Scientist: The target is a ricin B lectin domain-containing protein from Mycena venus: MILSDFQGNILDNSFANPKFPPIANNAVIGQSPNSPPTGTGQQWMWRTANATLGTLSIQNAVNGVWLSYPGATNPDQLSSFVGATTQLSQSQALAFRLFCSDTENSTYIAERESGFMLTSWPAEIGSPTTPVTYDGGALRPEQLWTFEYQPSA

The starting design is a 94-residue minibinder: RRIRIRREGFREFIRLLIRVMADDDADRDDYARLQEAFEGVFEDDVSDIDQARFNTVFAQYRPSFLRAQDPDASDEERDEEADALLDLILRKLR

Folding the sequences together gives this model.
């Protein structure tokens, strides 16, 4: 799937390359859409984290890394000042709960323990990129993600 | 506060990054060397949190930086560009 923010940027595994070894703590940002976004670091997959609790992890389709947070994770450190990063295994991935909105194919993506939401910040004028962080939820437009599945055809 | 970067390590990484990204024939060993060089950018006392803060800003400016590079630049010119990028990133993190 492709995850679009309120301003039309795409959740992007920033340095995803099939030839580049996957690394931990690589930045995940909001980036202008690739043409096409499929087969690039802009393609992600929902993965079950805990079926009983109904939580999901998010895995990159290009190199199999997981949407997460830097290795010394602490609930007090989930903040707007620290960007989302990759981790190499699902055990190191954040687990999320989805809160669907009234808008079709749109959801808030909240970390299951803290409730902090995946947030894309407004881009500076003329910038094609923005930081993506985990910020205290208030159900703001910056925290609403539109998802689109790419058909196999 | 201040993220401690090995300036010569960053210069070496940038020179390698420019070469590898411009080379259509770059192979797995070239990308492995690039990853190894990147690991040498941070001083040993830099936390994963601070590395992530640096990496987010670097990722935001990296595409524009690479597009602006002169393919005929000398190593000295490459190092000057790397220093300027590093100073920009560190200013954004203050």
């Amino acid at each position: 799937m492709i995850l679009s923010d309120f301003q039309g940027n795409i959740l992007d595994n920033s340095f995803a390359n099939p030839k580049f070894p996957p690394i931990a703590n690589n930045a995940v940002i909001g980036q202008s859409p690739n043409s096409p976004p499929t087969g690039t670091g802009q393609q992600w997959m929902w993965r079950t984290a805990n079926a009983t609790l109904g939580t999901l992890s998010i895995q990159n389709a290009v190199n199999g890394v997981w949407l997460s947070y830097p290795g010394a994770t602490n609930p007090d450190q989930l903040s707007s000042f620290v960007g989302a990063t990759t981790q190499l295994s699902q055990s190191q991935a954040l687990a999320f709960r989805l809160f669907c909105s009234d808008t079709e194919n749109s959801t808030y993506i909240a970390e299951r323990e803290s409730g902090f939401m995946l947030t894309s910040w407004p881009a500076e004028i003329g910038s094609p990129t923005t930081p993506v962080t985990y910020d205290g939820g208030a159900l703001r437009p910056e925290q609403l993600w539109t998802f689109e599945y790419q058909p196999s055809a | 506060r201040r993220i401690r970067i090995r300036r010569e390590g960053f210069r070496e990484f940038i020179r390698l990054l420019i070469r590898v990204m411009a080379d259509d024939d770059a192979d797995r060993d070239d990308y492995a060397r690039l990853q190894e060089a990147f690991e040498g950018v941070f001083e040993d006392d830099v936390s994963d949190i601070d590395q992530a803060r640096f990496n987010t800003v670097f990722a935001q400016y990296r595409p524009s930086f690479l597009r602006a590079q002169d393919p005929d630049a000398s190593d000295e010119e490459r190092d000057e560009e790397a220093d300027a990028l590093l100073d920009l990133i560190l200013r954004k993190l203050r």

How does it sit?

Colleague: The binder's first two helices cover a target loop carrying Phe15, Lys19 and Phe20. Its third helix runs from the target's Tyr69, Pro70 and Val82, past Asn25 and Ile29, to Thr129 and Pro131. All structures and binding outcomes here are computed, not measured.

Scientist: Taking that as the working design, does a candidate with Tyr31→Lys, Arg53→Tyr and Ala59→Phe hold on as well?

Colleague: No, it is predicted to hold on far less well. The original residues touch the target's Phe20 loop, Val82 and Ile29, respectively. Losing a ring beside Phe20 or crowding Ile29 could hurt, but the candidate cannot be placed reliably, so the cause stays open.

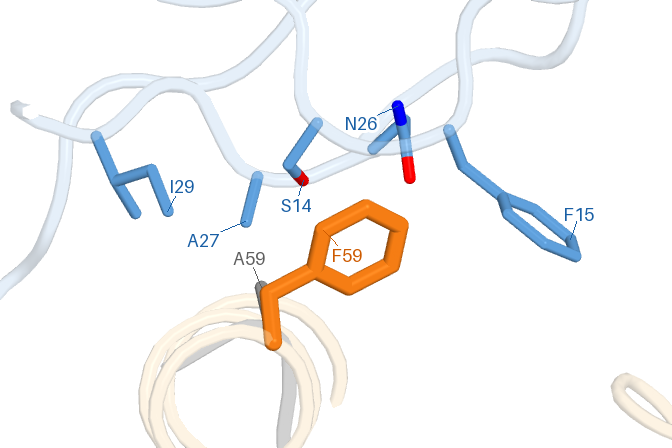
Ala59→Phe laid onto the earlier design's pose near target Phe15 and Ile29, with the old side chain gray, the new orange and target residues blue. Here and below, any dashes link polar atoms that lie close in one sampled model; some don't hold up in repeat predictions, and the text doesn't count them.

Scientist: Should Gln60→Ser go into affinity maturation?

Colleague: No, it seems to undermine predicted binding severely. Binder Gln60, on helix 3, rests against target Thr129 and Thr130, and its backbone hydrogen-bonds to Thr129. With serine, no dependable arrangement emerges; it is probably too short to cover that patch.

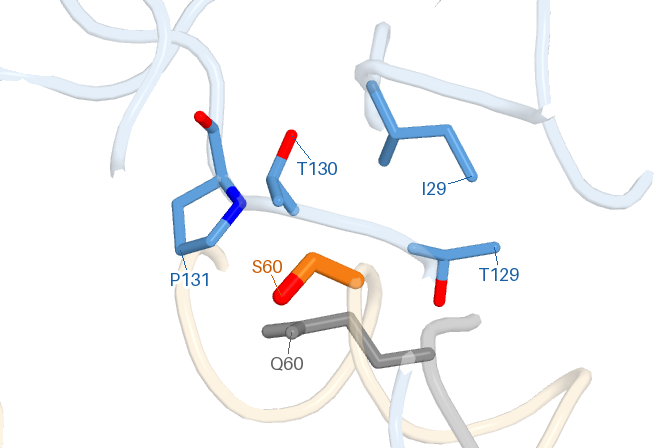
Gln60→Ser beside target Ile29, Thr129, Thr130 and Pro131.

Scientist: In what direction, if any, would Arg62→Ala move binding?

Colleague: Downward, by prediction. Alanine still touches target Phe15 but loses arginine's hydrogen bond to the target's Ser14 backbone. Binder Leu17 and Met21 also leave Phe15, so the arginine may steady this whole edge.

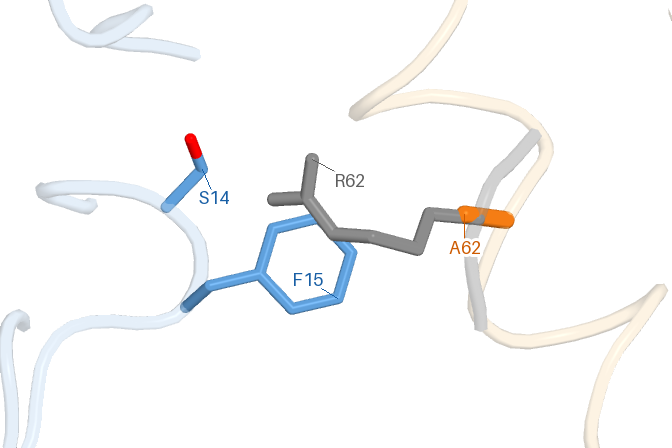
Arg62→Ala beside target Ser14 and Phe15.

Scientist: Suppose Leu34→Met, Thr56→Ile and Gln60→Arg were present. Would this be a poorer binder?

Colleague: Yes, a far poorer one is expected, with no settled placement. In the working design, Leu34 meets target Phe15 and Phe20, Thr56 meets target Pro131, and Gln60 meets the neighbouring threonines. Arginine's charge may suit that uncharged patch badly, though any of the edits could contribute.

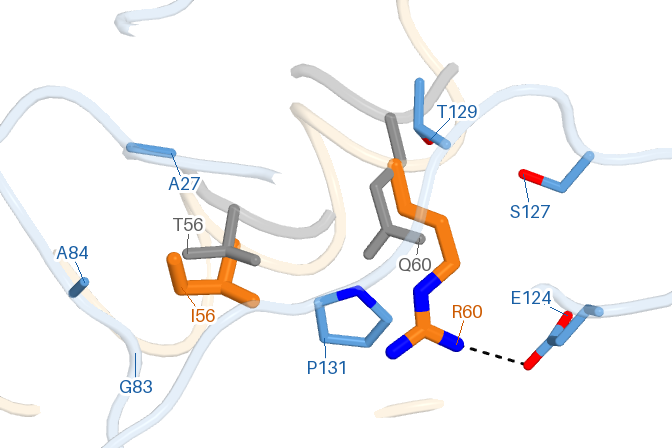
Thr56→Ile and Gln60→Arg near target Ala27, Thr129 and Pro131.

Scientist: Does Ile49→Leu sacrifice binding strength?

Colleague: Yes, a great deal of predicted strength, and the binder's position becomes uncertain. The isoleucine nestles against target Tyr69, Gln77 and Val82. Leucine is similarly greasy but branches farther from the backbone, suggesting that shape matters here.

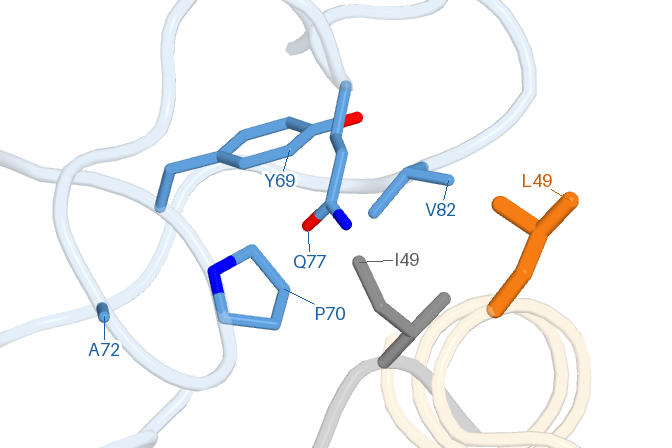
Ile49→Leu among target Tyr69, Pro70, Gln77 and Val82.

Scientist: With Ala52→Leu, Gln60→Phe and Lys92→Arg, does it hold on as well as before?

Colleague: No, its modelled hold is much weaker, with no trustworthy fit. Binder Ala52 lies against target Pro70, while binder Lys92 only grazes target Glu124. Extra bulk beside Pro70, or a rigid ring against the target's threonines, might obstruct helix 3.

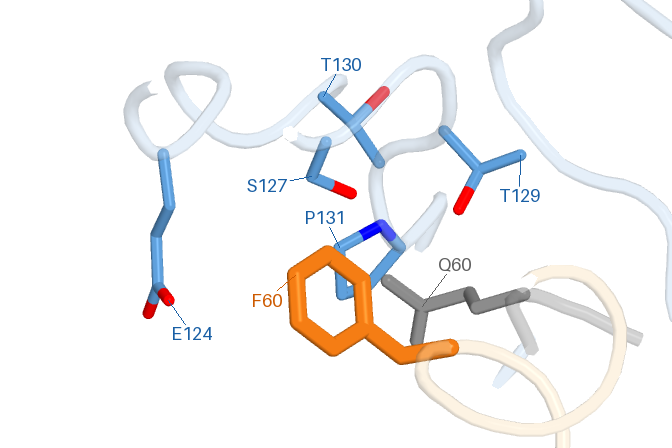
Gln60→Phe near target Thr129, Thr130 and Pro131.

Scientist: Should Tyr31→Phe, Gln35→Met and Gln60→Leu go into affinity maturation?

Colleague: Yes, together they seem to boost predicted binding, and all three enter the working design. Binder Phe31 keeps target Lys19 and Phe20 but drops Asn17. Binder Met35 reaches target Phe15 as well as Ile23. Binder Leu60 keeps glutamine's contacts and adds target Ile29 and Pro131. Elsewhere, binder Met21 shifts from target Phe15 to Phe20, and binder Thr56 eases off Pro131. Matching nonpolar side chains to nonpolar surface plausibly helps, though no edit can take sole credit.

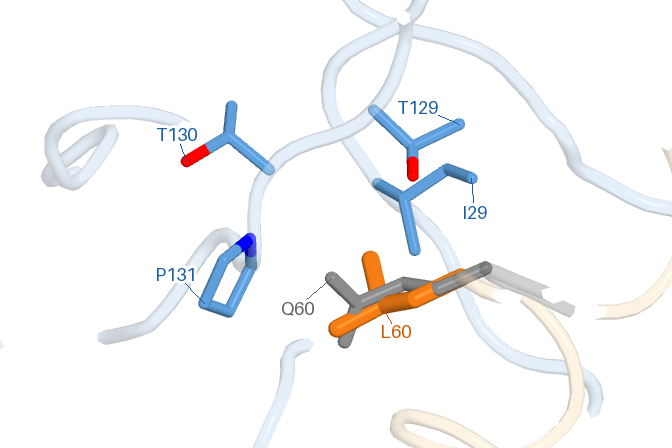
Gln60→Leu beside target Ile29, Thr129, Thr130 and Pro131.

Scientist: Which way, if any, would Arg28→Tyr, Leu34→Ile and Pro63→Ala move binding?

Colleague: Sharply downward, in the prediction. The old residues only brush the target. Tyrosine settles against target Pro21, but the isoleucine and alanine make no lasting contact, and binder Met21 loses target Phe20. These modest changes hardly explain so large a drop.

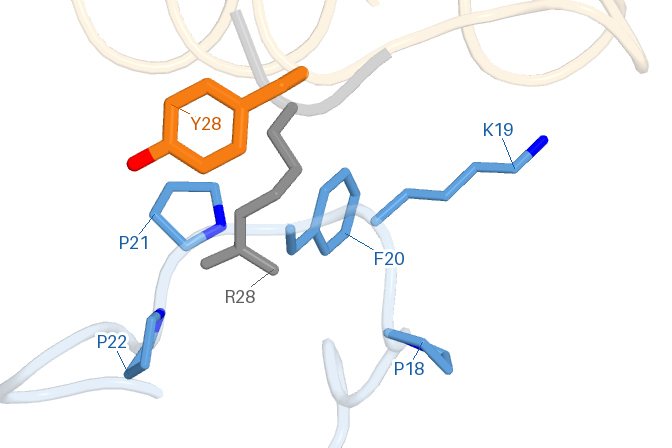
Arg28→Tyr beside the target loop from Pro18 to Pro22.

Scientist: Suppose Thr56→Met were present. Would binding be poorer?

Colleague: Yes, it is computed to be poorer. Threonine skims target Ala27, Ile29, Gly83 and Pro131, whereas methionine presses against them, and binder Arg53 loses target Val82. The longer side chain may fill one space at the expense of the neighbouring fit.

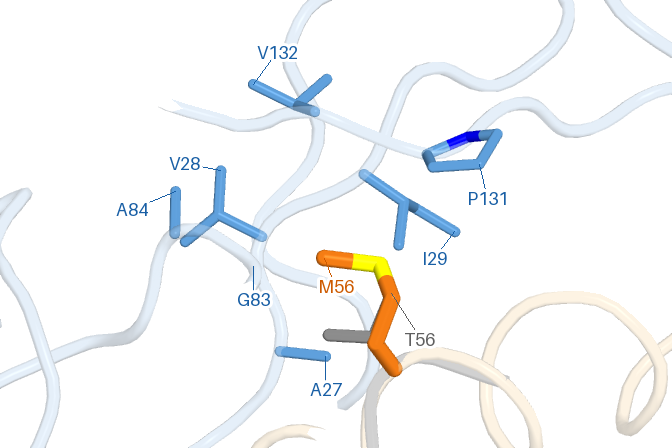
Thr56→Met among target Ala27, Ile29, Gly83 and Pro131.

Scientist: Do Arg28→Glu, Leu60→Asp and Arg91→Glu sacrifice strength?

Colleague: Yes, predicted strength falls steeply, leaving no credible bound arrangement. Binder Arg28 and Arg91 have little or no target contact to lose, but aspartate replaces the leucine covering target Ile29 and Pro131. Burying a charge there is probably costly; the overall shift toward negative charge could also matter.

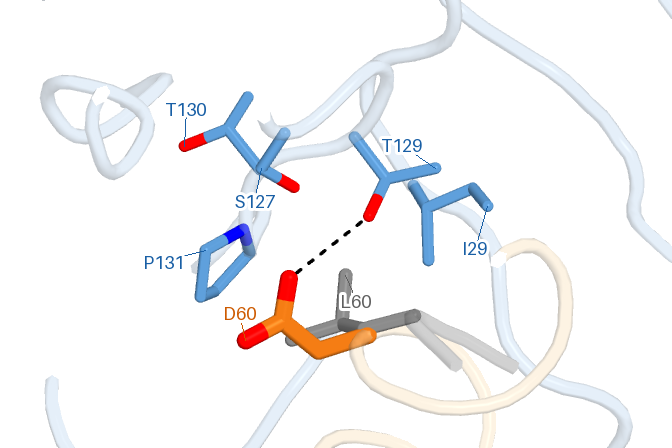
Leu60→Asp near target Ile29, Thr129 and Pro131.

Scientist: Does the candidate with Arg28→Glu, Ala52→Gly and Leu60→Gln still hold on as well?

Colleague: No, far less well, as modelled. Glutamate has no stable target contact, and glycine only grazes target Pro70. Glutamine keeps the backbone hydrogen bond to target Thr129 but loses Ile29, while binder Thr56 regains target Pro131. Uncovering Ile29 may matter, but this candidate cannot separate the edits.

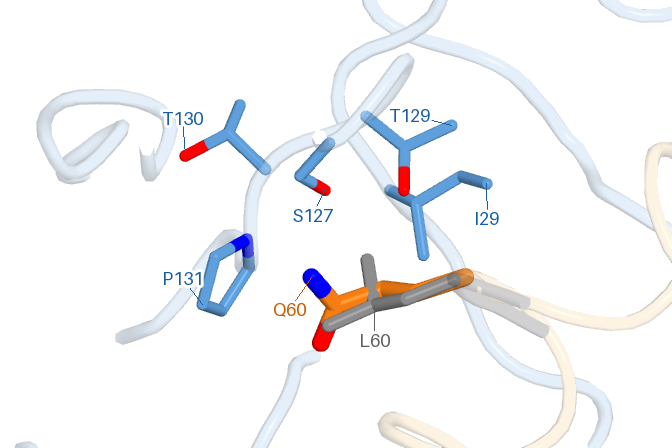
Leu60→Gln near target Ile29, Thr129 and Pro131.

Scientist: Should Leu17→Phe go into affinity maturation?

Colleague: It is optional; predicted binding seems unaffected, and the working design keeps leucine. Either side chain reaches from helix 1 to target Phe15, so the ring apparently adds little.

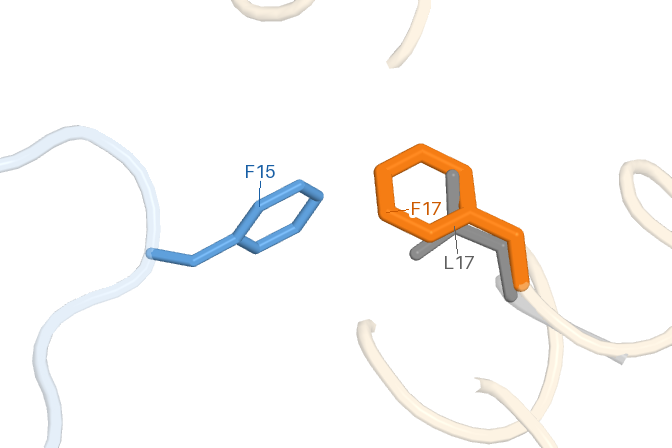
Leu17→Phe beside target Phe15.

Scientist: In what direction, if any, would Ala26→Asp, Asn55→Asp and Tyr61→Met move binding?

Colleague: Far downward, by prediction, with no clear docking position. In the working design, Ala26 brushes target Lys19, Asn55 hydrogen-bonds to the target's Asn25 backbone, and Tyr61 hydrogen-bonds to target Glu124. Aspartate and methionine side chains cannot normally donate hydrogen bonds, which may be part of the cost.

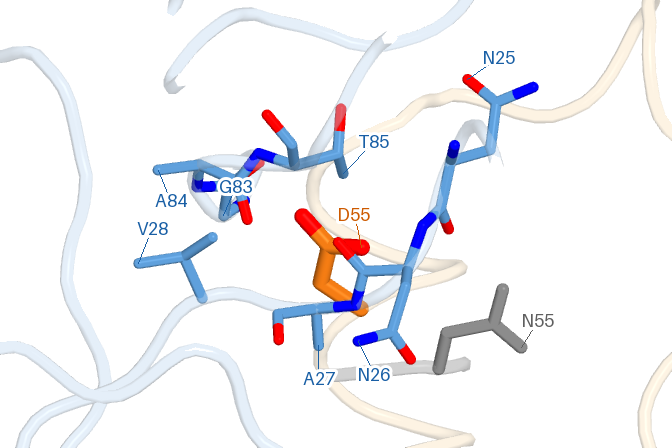
Asn55→Asp laid onto the earlier design's pose near target Asn25, Ala27 and Gly83.

Scientist: Suppose Arg28→Trp were present. Would it become a poorer binder?

Colleague: No, it is expected to be about as good, and arginine stays. Tryptophan leans on target Phe20 and Pro21, which arginine only skims, but binder Met21 loses Phe20. The gain and loss may cancel.

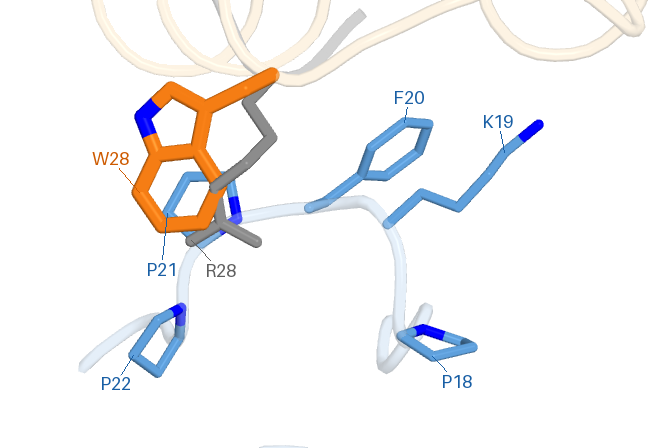
Arg28→Trp beside target Lys19, Phe20 and Pro21.

Scientist: Do Phe31→Lys, Met35→Ile and Ile49→Val sacrifice strength?

Colleague: Yes, the computed loss is large. Lysine still meets target Lys19 and Phe20, but binder Ile35 trades target Phe15 and Ile23 for Pro21, and binder Val49 trades target Tyr69 and Pro70 for Val82. Shorter side chains and a missing ring probably cover these patches less well, despite new contacts from binder Val20 and Phe38.

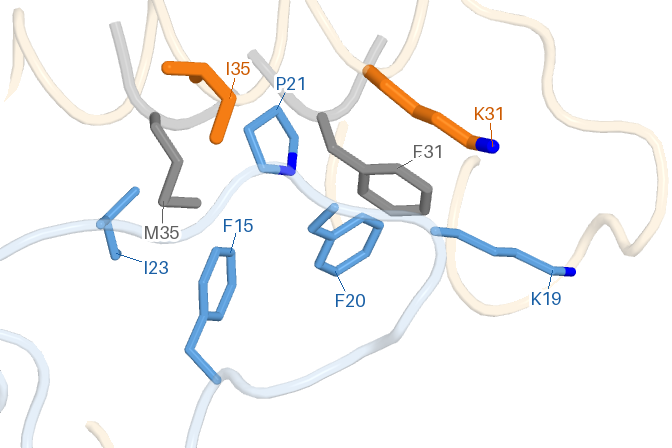
Phe31→Lys and Met35→Ile near target Phe15, Phe20, Pro21 and Ile23.

Scientist: With Arg28→Ile, Ala52→Thr and Arg62→Val, does it hold on as well?

Colleague: No, the predicted hold is far weaker and the placement unresolved. Valine cannot reproduce the hydrogen bonds from binder Arg62 to target Ser14, and threonine may crowd target Pro70. All three replacements also branch near the backbone, which helices tend to disfavor.

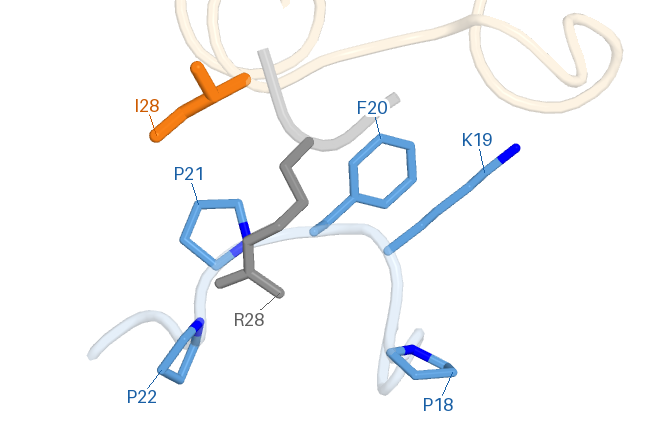
Arg28→Ile beside the target loop from Pro18 to Pro22.

Scientist: Should Ala52→Gly alone go into affinity maturation?

Colleague: Yes, it seems to boost modelled binding and joins the working design. Alanine presses on target Pro70, whereas glycine lightly touches target Asn25, Pro70 and Thr85. Binder Asp48 gains a backbone hydrogen bond to Asn25, while binder Asp24 loses one to target Lys19. Removing the methyl may let helix 3 seat better. The earlier drop with this glycine therefore probably involves its companions, Arg28→Glu or Leu60→Gln.

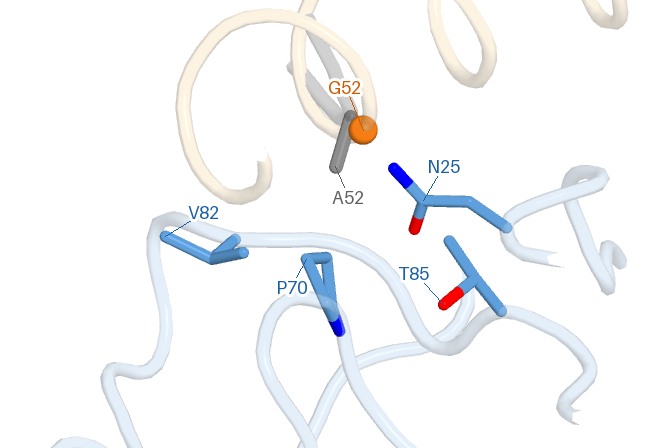
Ala52→Gly near target Asn25, Pro70, Val82 and Thr85.

Scientist: Which design comes out best overall?

Colleague: The one carrying Tyr31→Phe, Gln35→Met, Ala52→Gly and Gln60→Leu, with a confidently modelled interface and far better predicted binding than the start: RRIRIRREGFREFIRLLIRVMADDDADRDDFARLMEAFEGVFEDDVSDIDQGRFNTVFALYRPSFLRAQDPDASDEERDEEADALLDLILRKLR

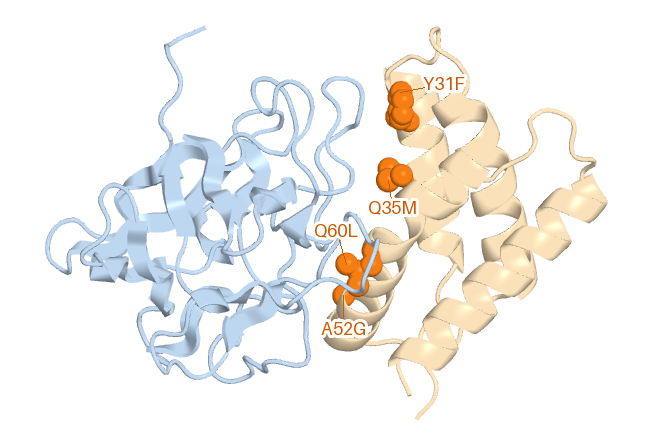
The final complex, with the target pale blue, the binder pale orange and side chains that differ from the start as orange spheres.

Scientist: So what does this target want from a binder?

Colleague: The predictions favor nonpolar coverage: binder Phe31 and Met35 over target Phe20, Phe15 and Ile23, and binder Leu60 over target Ile29 and Pro131, though these three are supported as a group. They favor isoleucine's shape at binder position 49, against target Tyr69, Pro70 and Val82, with glycine nearby at 52. Binder Arg62 is worth keeping for its hydrogen bonding to target Ser14, as is, less certainly, binder Asn55 for target Asn25.

The binder tolerates phenylalanine at 17 or tryptophan at 28 without predicted gain. The predictions disfavor leucine at 49, methionine at 56, serine at 60 and alanine at 62. Combined edits also cast doubt on lysine at 31, larger residues at 52, and a charge or ring at 60.